An arginine on a β-strand of dodecin, held between two acidic side chains of an antibody Fv, is the most distinctive residue of this binding site. A short loop leads into that strand, and a helix runs alongside it.

The target, dodecin: MSAHIYKKLEIVGSSATSIEEAVNNAVAKAAETIRNIRWVELVETRCHVENQKIAYWQVTCKIGFTLDEN

The starting Fv: VH: QVQLVQSGAEVKKPGSSVKVSCKASGGSLILLLVGWVRQAPGQGLEWVGSVFTANGFANYARKFQGRVTITADKSSNIAYMELTSLRFEDTAVYYCARVPVEEYHGGVFRISWAFDVWGQGTTVTVSS VL: QSALTQPPSASGSPGQSVTISCTGTYNEIENSDDLSWYQQHAGKVPKLMIFEVSKRPSGVPDRFSGSKSGNTASLTVSGLQAEDEADYYCSSLPDNPGYTVFGGGTKLTVL

Predicted complex (target, then binder):
Amino acid sequence: MSAHIYKKLEIVGSSATSIEEAVNNAVAKAAETIRNIRWVELVETRCHVENQKIAYWQVTCKIGFTLDEN
Amino acid sequence: QVQLVQSGAEVKKPGSSVKVSCKASGGSLILLLVGWVRQAPGQGLEWVGSVFTANGFANYARKFQGRVTITADKSSNIAYMELTSLRFEDTAVYYCARVPVEEYHGGVFRISWAFDVWGQGTTVTVSS
Amino acid sequence: QSALTQPPSASGSPGQSVTISCTGTYNEIENSDDLSWYQQHAGKVPKLMIFEVSKRPSGVPDRFSGSKSGNTASLTVSGLQAEDEADYYCSSLPDNPGYTVFGGGTKLTVL
Repeated sequence: MSAHIYKKLEIVGSSATSIEEAVNNAVAKAAETIRNIRWVELVETRCHVENQKIAYWQVTCKIGFTLDEN
Repeated sequence: QVQLVQSGAEVKKPGSSVKVSCKASGGSLILLLVGWVRQAPGQGLEWVGSVFTANGFANYARKFQGRVTITADKSSNIAYMELTSLRFEDTAVYYCARVPVEEYHGGVFRISWAFDVWGQGTTVTVSS
Repeated sequence: QSALTQPPSASGSPGQSVTISCTGTYNEIENSDDLSWYQQHAGKVPKLMIFEVSKRPSGVPDRFSGSKSGNTASLTVSGLQAEDEADYYCSSLPDNPGYTVFGGGTKLTVL
């Protein structure tokens, strides 16, 4: 098994619906341009509050991916 | 446990269009990617295209570019594949399949980029 | 047409090992870790057997193993059993992301 070198990208995903959707939004956006995404770390979850209610979920994600050989 | 249930068999004339649905049910209802793979009688698996369900970003195999549209409705957990200008060689079983985001350790999720759950298939027959 | 090349058939006797090859370009095989193998019994839907070159989903027996060397991926089925008789397809994601290619398939016969 070869040793890989990885890079992590920090993205804040958001969703009015759920934490899971916020994470999927972040991954889908990253996947438009980034190859070899391997994992997502959920670093922090917070909520935007408006009018004494949760308006949306905000999830700070670190997206780990393999760098190409070169 | 996630299941993918596809719409029923279709018989179509050349030059017409078909739209196949793929509904996710059970377990987590949010899918990272839904792919469409077809298999003509006696032939191998052929990727048609895929869509990210979160944002509708789709990729298509070159041979289908211009004739296929793949979409997802997040609110209903249904993905669709529409193939236009149907030809006799489009006769095949059309499968939908998913690529999931899976929990690995607390707070870390892995993405295998592999189709782990497949629909039952939808037979599309193009005949005159 | 598939961009990945597999032998159209392979065979072995019960208890033996068989290796099925999958050859492609640098971007399809050597520079990609998103290599998967699917098993399809006649009349059934495909089943994921190997992902990320060599990883097995839960429930797939360890006599199925995957590897790659250069521009060739390999599926090895050891301790062949009658139920291993099926078609086997490799797949790869050579471009970013959700762009999948399949091999042409290999019919494995258990003699």

Every structure and binding outcome here is a prediction, with no measurement behind it. Antibody residues carry H: for the heavy chain or L: for the light chain, and target residues have no prefix. Numbering is sequential along each chain and follows no antibody scheme.

In the starting model, CDR-H1 and CDR-H2 cover the helix from E20 to E32. CDR-H3 pairs with the strand, making backbone hydrogen bonds from H:G107, H:F109 and H:I111 to L42, V40 and R38, respectively. R38 is our arginine, and its salt-bridge partners are L:D34 and L:E52. Each design makes one replacement in the baseline, meaning the best design so far.

We begin with L:N31S in CDR-L1, where the asparagine only grazes E69. Introduced into the binder, L:N31S leaves the predicted affinity about the same. The serine hydrogen-bonds to R35, while H:I30 loses its contact with E20. An exposed hydrogen bond competes with water, which may be why this one brings no clear gain. The baseline stays as it is.

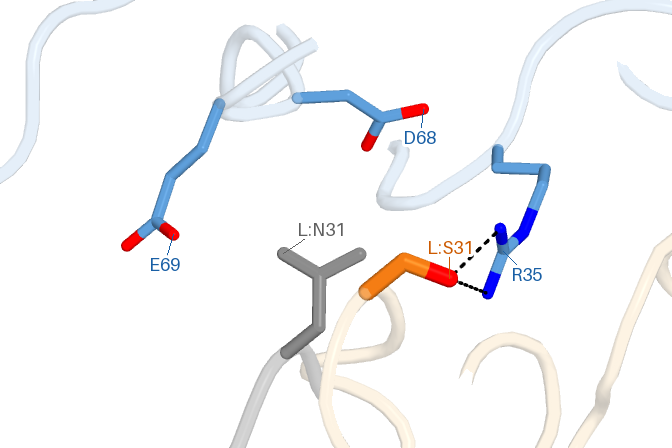
L:N31S near R35, D68 and E69, with the old side chain gray, the new one orange and target residues blue. Only one of the repeated predictions is pictured each time, with dashes for its possible hydrogen bonds; the text follows the consensus of the predictions, so the two can differ.

Next comes H:F109R in CDR-H3. Besides pairing with the backbone of V40, the phenylalanine rests against L42. Against the baseline, H:F109R likely loses on binding. The model finds no reliable placement for this design, so there are no new contacts to read. A plausible inference is that a charged guanidinium group is a poor substitute for a nonpolar ring on this surface.

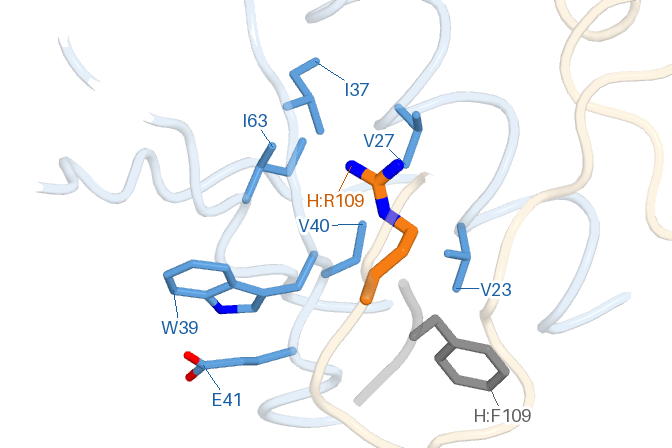
H:F109R overlaid on the earlier pose, among target residues including V23, V27, I37, W39 and V40.

H:L32V shortens a CDR-H1 leucine that lies against V27 on the helix. Per the model, it probably lowers affinity for the target sharply, and the complex no longer has a dependable pose. Valine is still hydrophobic, but it is one carbon smaller and branches closer to the backbone. Reach and shape therefore seem to matter here, and the leucine stays.

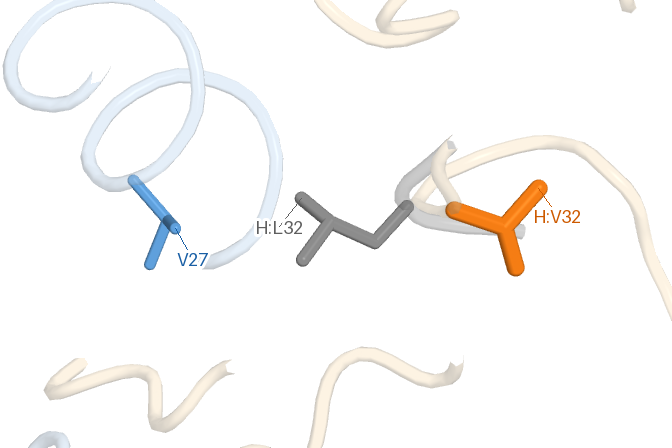
H:L32V overlaid on the earlier pose, beside V27.

In the same loop, H:I30S replaces an isoleucine that touches E20, E21 and N24. Applied to this binder, it is predicted to be roughly neutral for binding. The serine makes no lasting contact, but neighbouring H:L29 now leans on E20. That compensation may be enough, since a hydrophobic side chain probably gains little from such polar partners. The replacement is not kept.

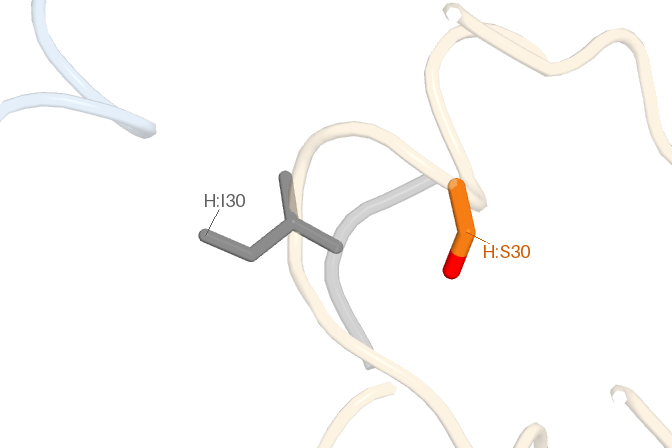
H:I30S with the old binder overlaid on the new pose and no target residue close enough to draw.

L:S32D adds a negative charge to CDR-L1, at a serine with no consistent target contact. With this replacement, the computed affinity is essentially conserved. The aspartate just brushes R38 and forms no salt bridge. R38 already has two acidic partners, so a third may have little to add, and the baseline is unchanged.

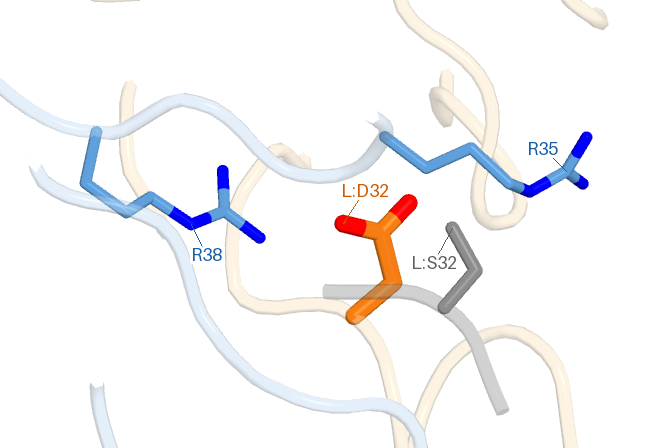
L:S32D with target residues R35 and R38.

H:G106P changes a CDR-H3 glycine that has no regular partner on the target. Against the baseline, H:G106P likely wins on binding, and it is carried forward. The proline has no regular partner either, so contacts do not explain the gain. Glycine allows many backbone conformations and proline few. Placed just before the stretch that pairs with the target strand, proline may reduce the cost of ordering the loop.

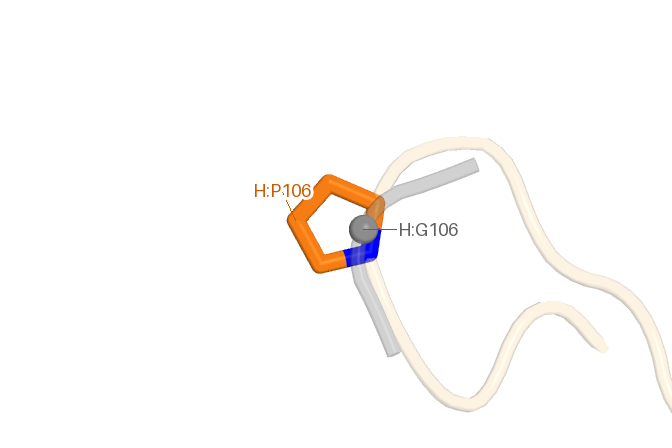
H:G106P, with no target residue near enough to be shown.

In CDR-L3, L:G98R puts a long, positive side chain on another glycine without a stable target contact. Per the model, it probably boosts affinity, and it joins H:G106P in the baseline. The arginine hydrogen-bonds to the backbone of E32, near the end of the helix, where free carbonyls tend to welcome a positive donor. L:D95 gains a salt bridge with R35, L:N96 pairs with the backbone of N36, and H:F57 reaches A31. Meanwhile, H:I111 loses its contact with V27 and L:P97 its contact with A31. The benefit may come as much from the resettled loop as from the arginine's own bond.

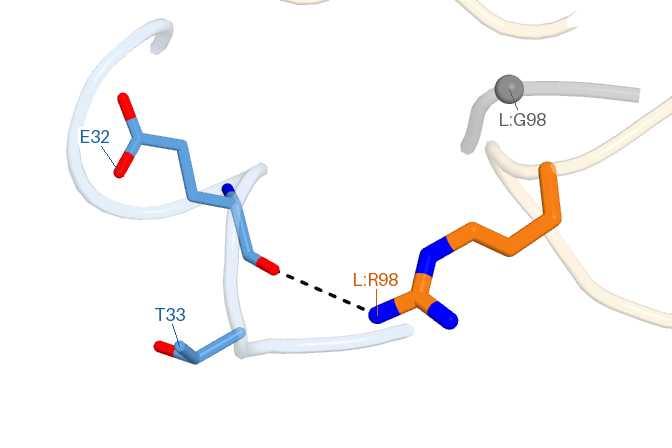
L:G98R beside E32 and T33.

L:N96G removes the side chain of the asparagine that now lies against N36 and shares a backbone hydrogen bond with it. This replacement is predicted to be detrimental to binding. The glycine makes only a glancing contact with R35. Farther away, H:N55 lets go of A28 and H:F57 of A31, although H:A54 picks up N24 and H:V108 picks up E41. Glycine can make backbone hydrogen bonds, but its flexibility probably leaves this one poorly positioned. The asparagine stays.

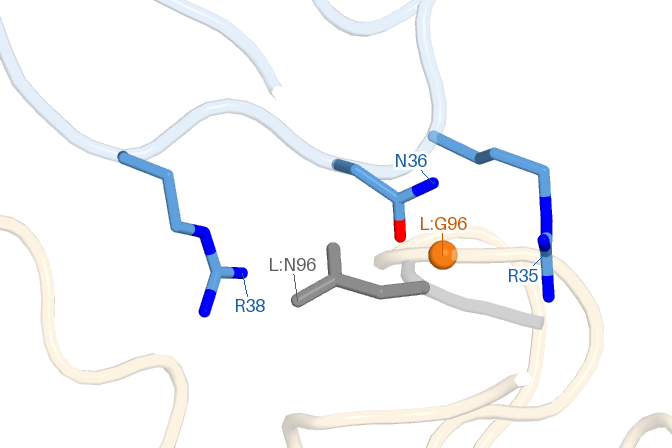
L:N96G with R35, N36 and R38.

H:L32Y returns to the leucine on V27, this time with a large aromatic side chain. Introduced into the binder, it gives a predicted affinity that is severely compromised. No trustworthy pose emerges. Since the smaller valine and the larger tyrosine both fare badly, the likely explanation is a closely fitted space that leucine fills without crowding.

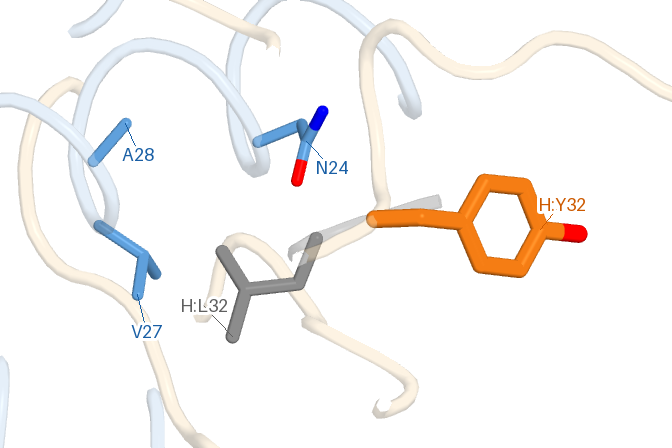
H:L32Y overlaid on the earlier pose, with N24, V27 and A28.

H:I111T alters the CDR-H3 isoleucine that pairs with the backbone of R38 and, in the starting model, also touches V27. Against the baseline, it likely loses on binding by a wide margin. The model cannot place this design with confidence. Threonine retains the β-branching that suits a strand, so the loss more plausibly reflects its smaller size and polar hydroxyl near V27 and I37.

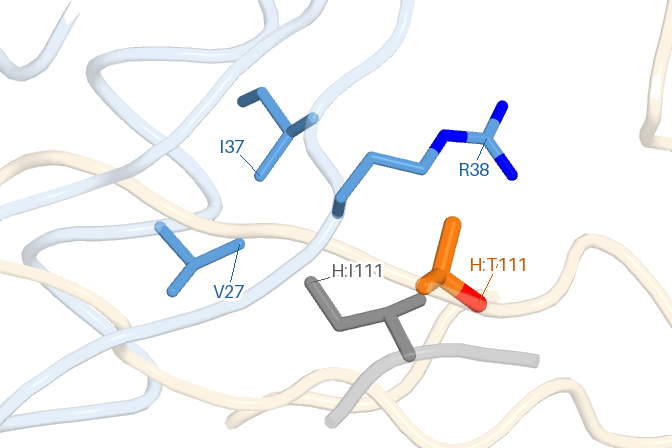
H:I111T overlaid on the earlier pose, near V27, I37 and R38.

H:A54S adds a hydroxyl to a CDR-H2 alanine that sits against N25. Per the model, it probably does not alter affinity appreciably. The serine keeps the N25 contact, while H:L32 gains A28 and H:I111 regains V27. This polar part of the helix seems to accept either small side chain, and the baseline keeps alanine.

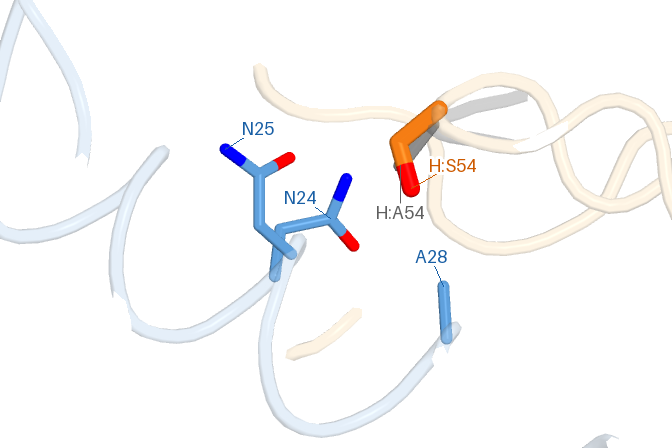
H:A54S beside N24, N25 and A28.

H:F109Y also adds a hydroxyl, here to the phenylalanine that contacts L42 and pairs with V40. It is predicted to be strongly detrimental to binding. The Fv adopts a different pose, in which the tyrosine lies against V12 and pairs with its backbone instead. Taken with the arginine design, this suggests that the original site disfavors a polar group at the tip of the side chain, even when the ring is retained.

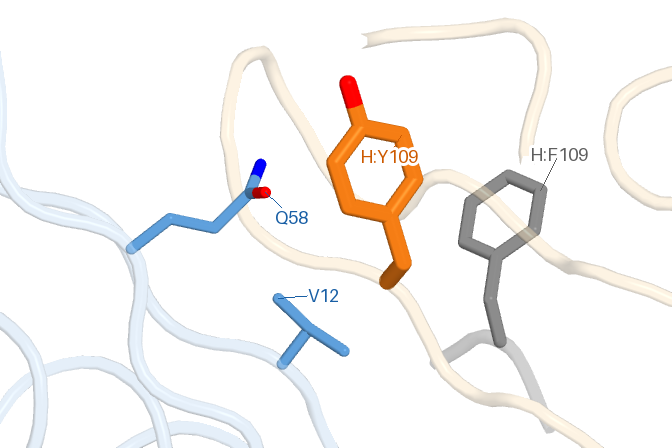
H:F109Y with V12 and Q58, the old binder overlaid on the new pose.

H:T53P replaces a CDR-H2 threonine that only skims N24. With it, the computed affinity is improved, and this design becomes the baseline. The proline itself has no persistent contact. Around it, H:I30 gains a contact with N24, H:L32 with A28 and H:F109 with V23, while H:A54 loses N25. A stiffer loop may help seat these hydrophobic side chains on the helix.

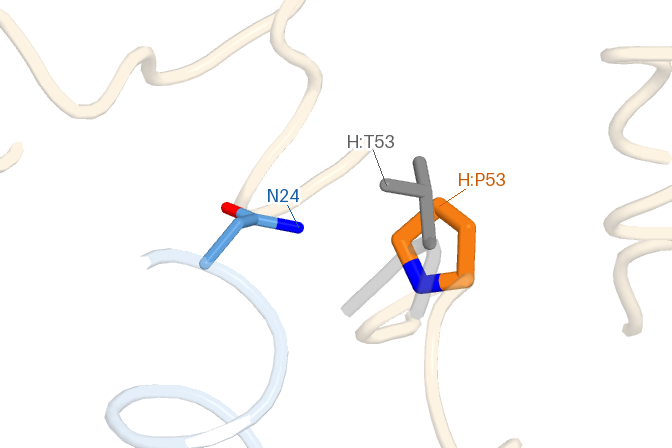
H:T53P near N24.

Next door, H:F52Y modifies a ring that covers A28 and A31. Against the baseline, it likely loses on binding. The tyrosine still covers both alanines, and the only contact lost is between L:P97 and R35, so the contacts offer little explanation. One possibility is that the hydroxyl sheds water without finding a partner. The phenylalanine is retained.

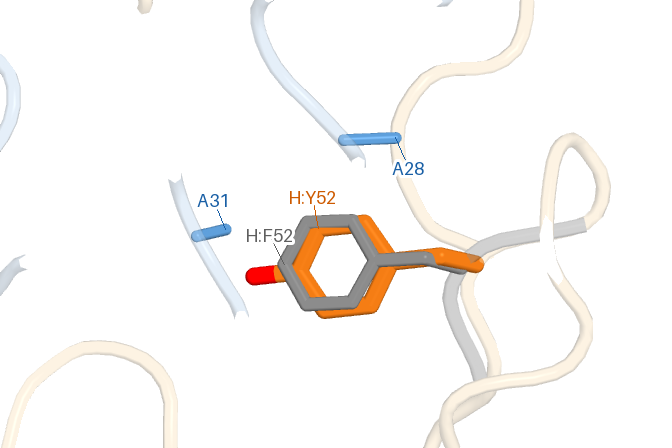
H:F52Y with A28 and A31.

L:Y26E exchanges a CDR-L1 tyrosine, which has no sustained contact with the target, for an acid. Per the model, it probably leaves affinity about where it is. The glutamate does not engage the target either, and the contact between L:P97 and R35 is again lost. This position appears to lie outside the working interface, and the replacement is not kept.

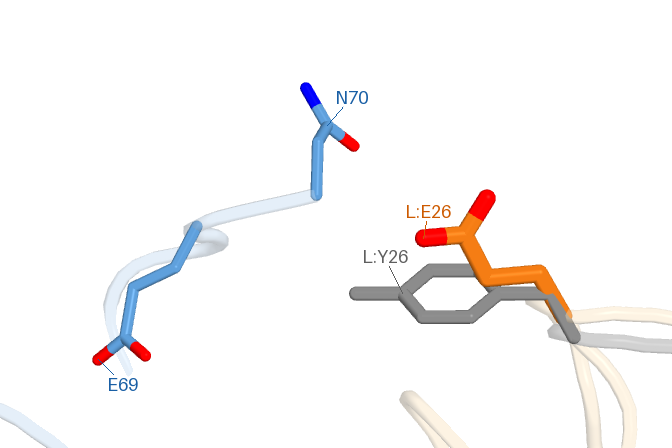
L:Y26E with E69 and N70.

The best design overall carries H:T53P, H:G106P and L:G98R, and it is predicted to bind far better than the starting Fv, with a confidently modelled interface.

Its sequence: VH: QVQLVQSGAEVKKPGSSVKVSCKASGGSLILLLVGWVRQAPGQGLEWVGSVFPANGFANYARKFQGRVTITADKSSNIAYMELTSLRFEDTAVYYCARVPVEEYHPGVFRISWAFDVWGQGTTVTVSS VL: QSALTQPPSASGSPGQSVTISCTGTYNEIENSDDLSWYQQHAGKVPKLMIFEVSKRPSGVPDRFSGSKSGNTASLTVSGLQAEDEADYYCSSLPDNPRYTVFGGGTKLTVL

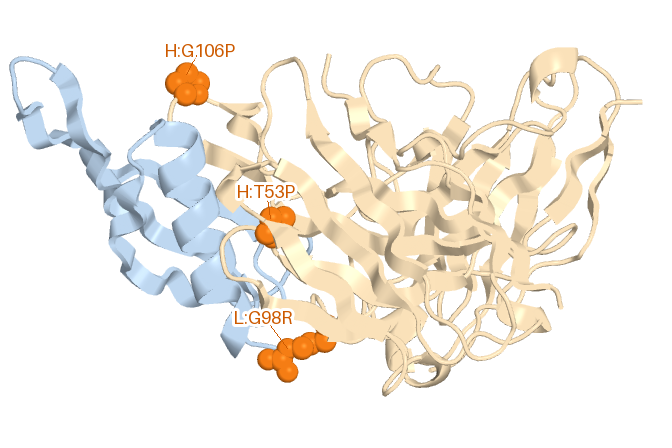
The whole final complex, with the target pale blue, the binder pale orange and the side chains that differ from the start as orange spheres.

For this target, the predictions favor closely fitted nonpolar side chains along the helix and strand. That means leucine at H:32 against V27 and A28, phenylalanine at H:52 over A28 and A31, and phenylalanine at H:109 against V23 and L42. Isoleucine is also preferred to threonine at H:111, although it shows no steady contact in the final model.

Around this core, the predictions favor backbone pairing of H:G107 with L42, H:F109 with V40 and L:N96 with N36, along with an arginine at L:98 to reach the backbone of E32. The modelled salt bridges from L:D34 to R38 and from L:D95 to R35 complete the rim, though no replacement tests them directly. Proline is favored at H:53 and H:106, probably because it shapes the loops.

The changes to avoid, according to the model, are resizing H:L32, introducing hydroxyls or charge into the nonpolar core, and putting glycine at L:96. Polar replacements at the periphery are tolerated but bring no clear predicted gain.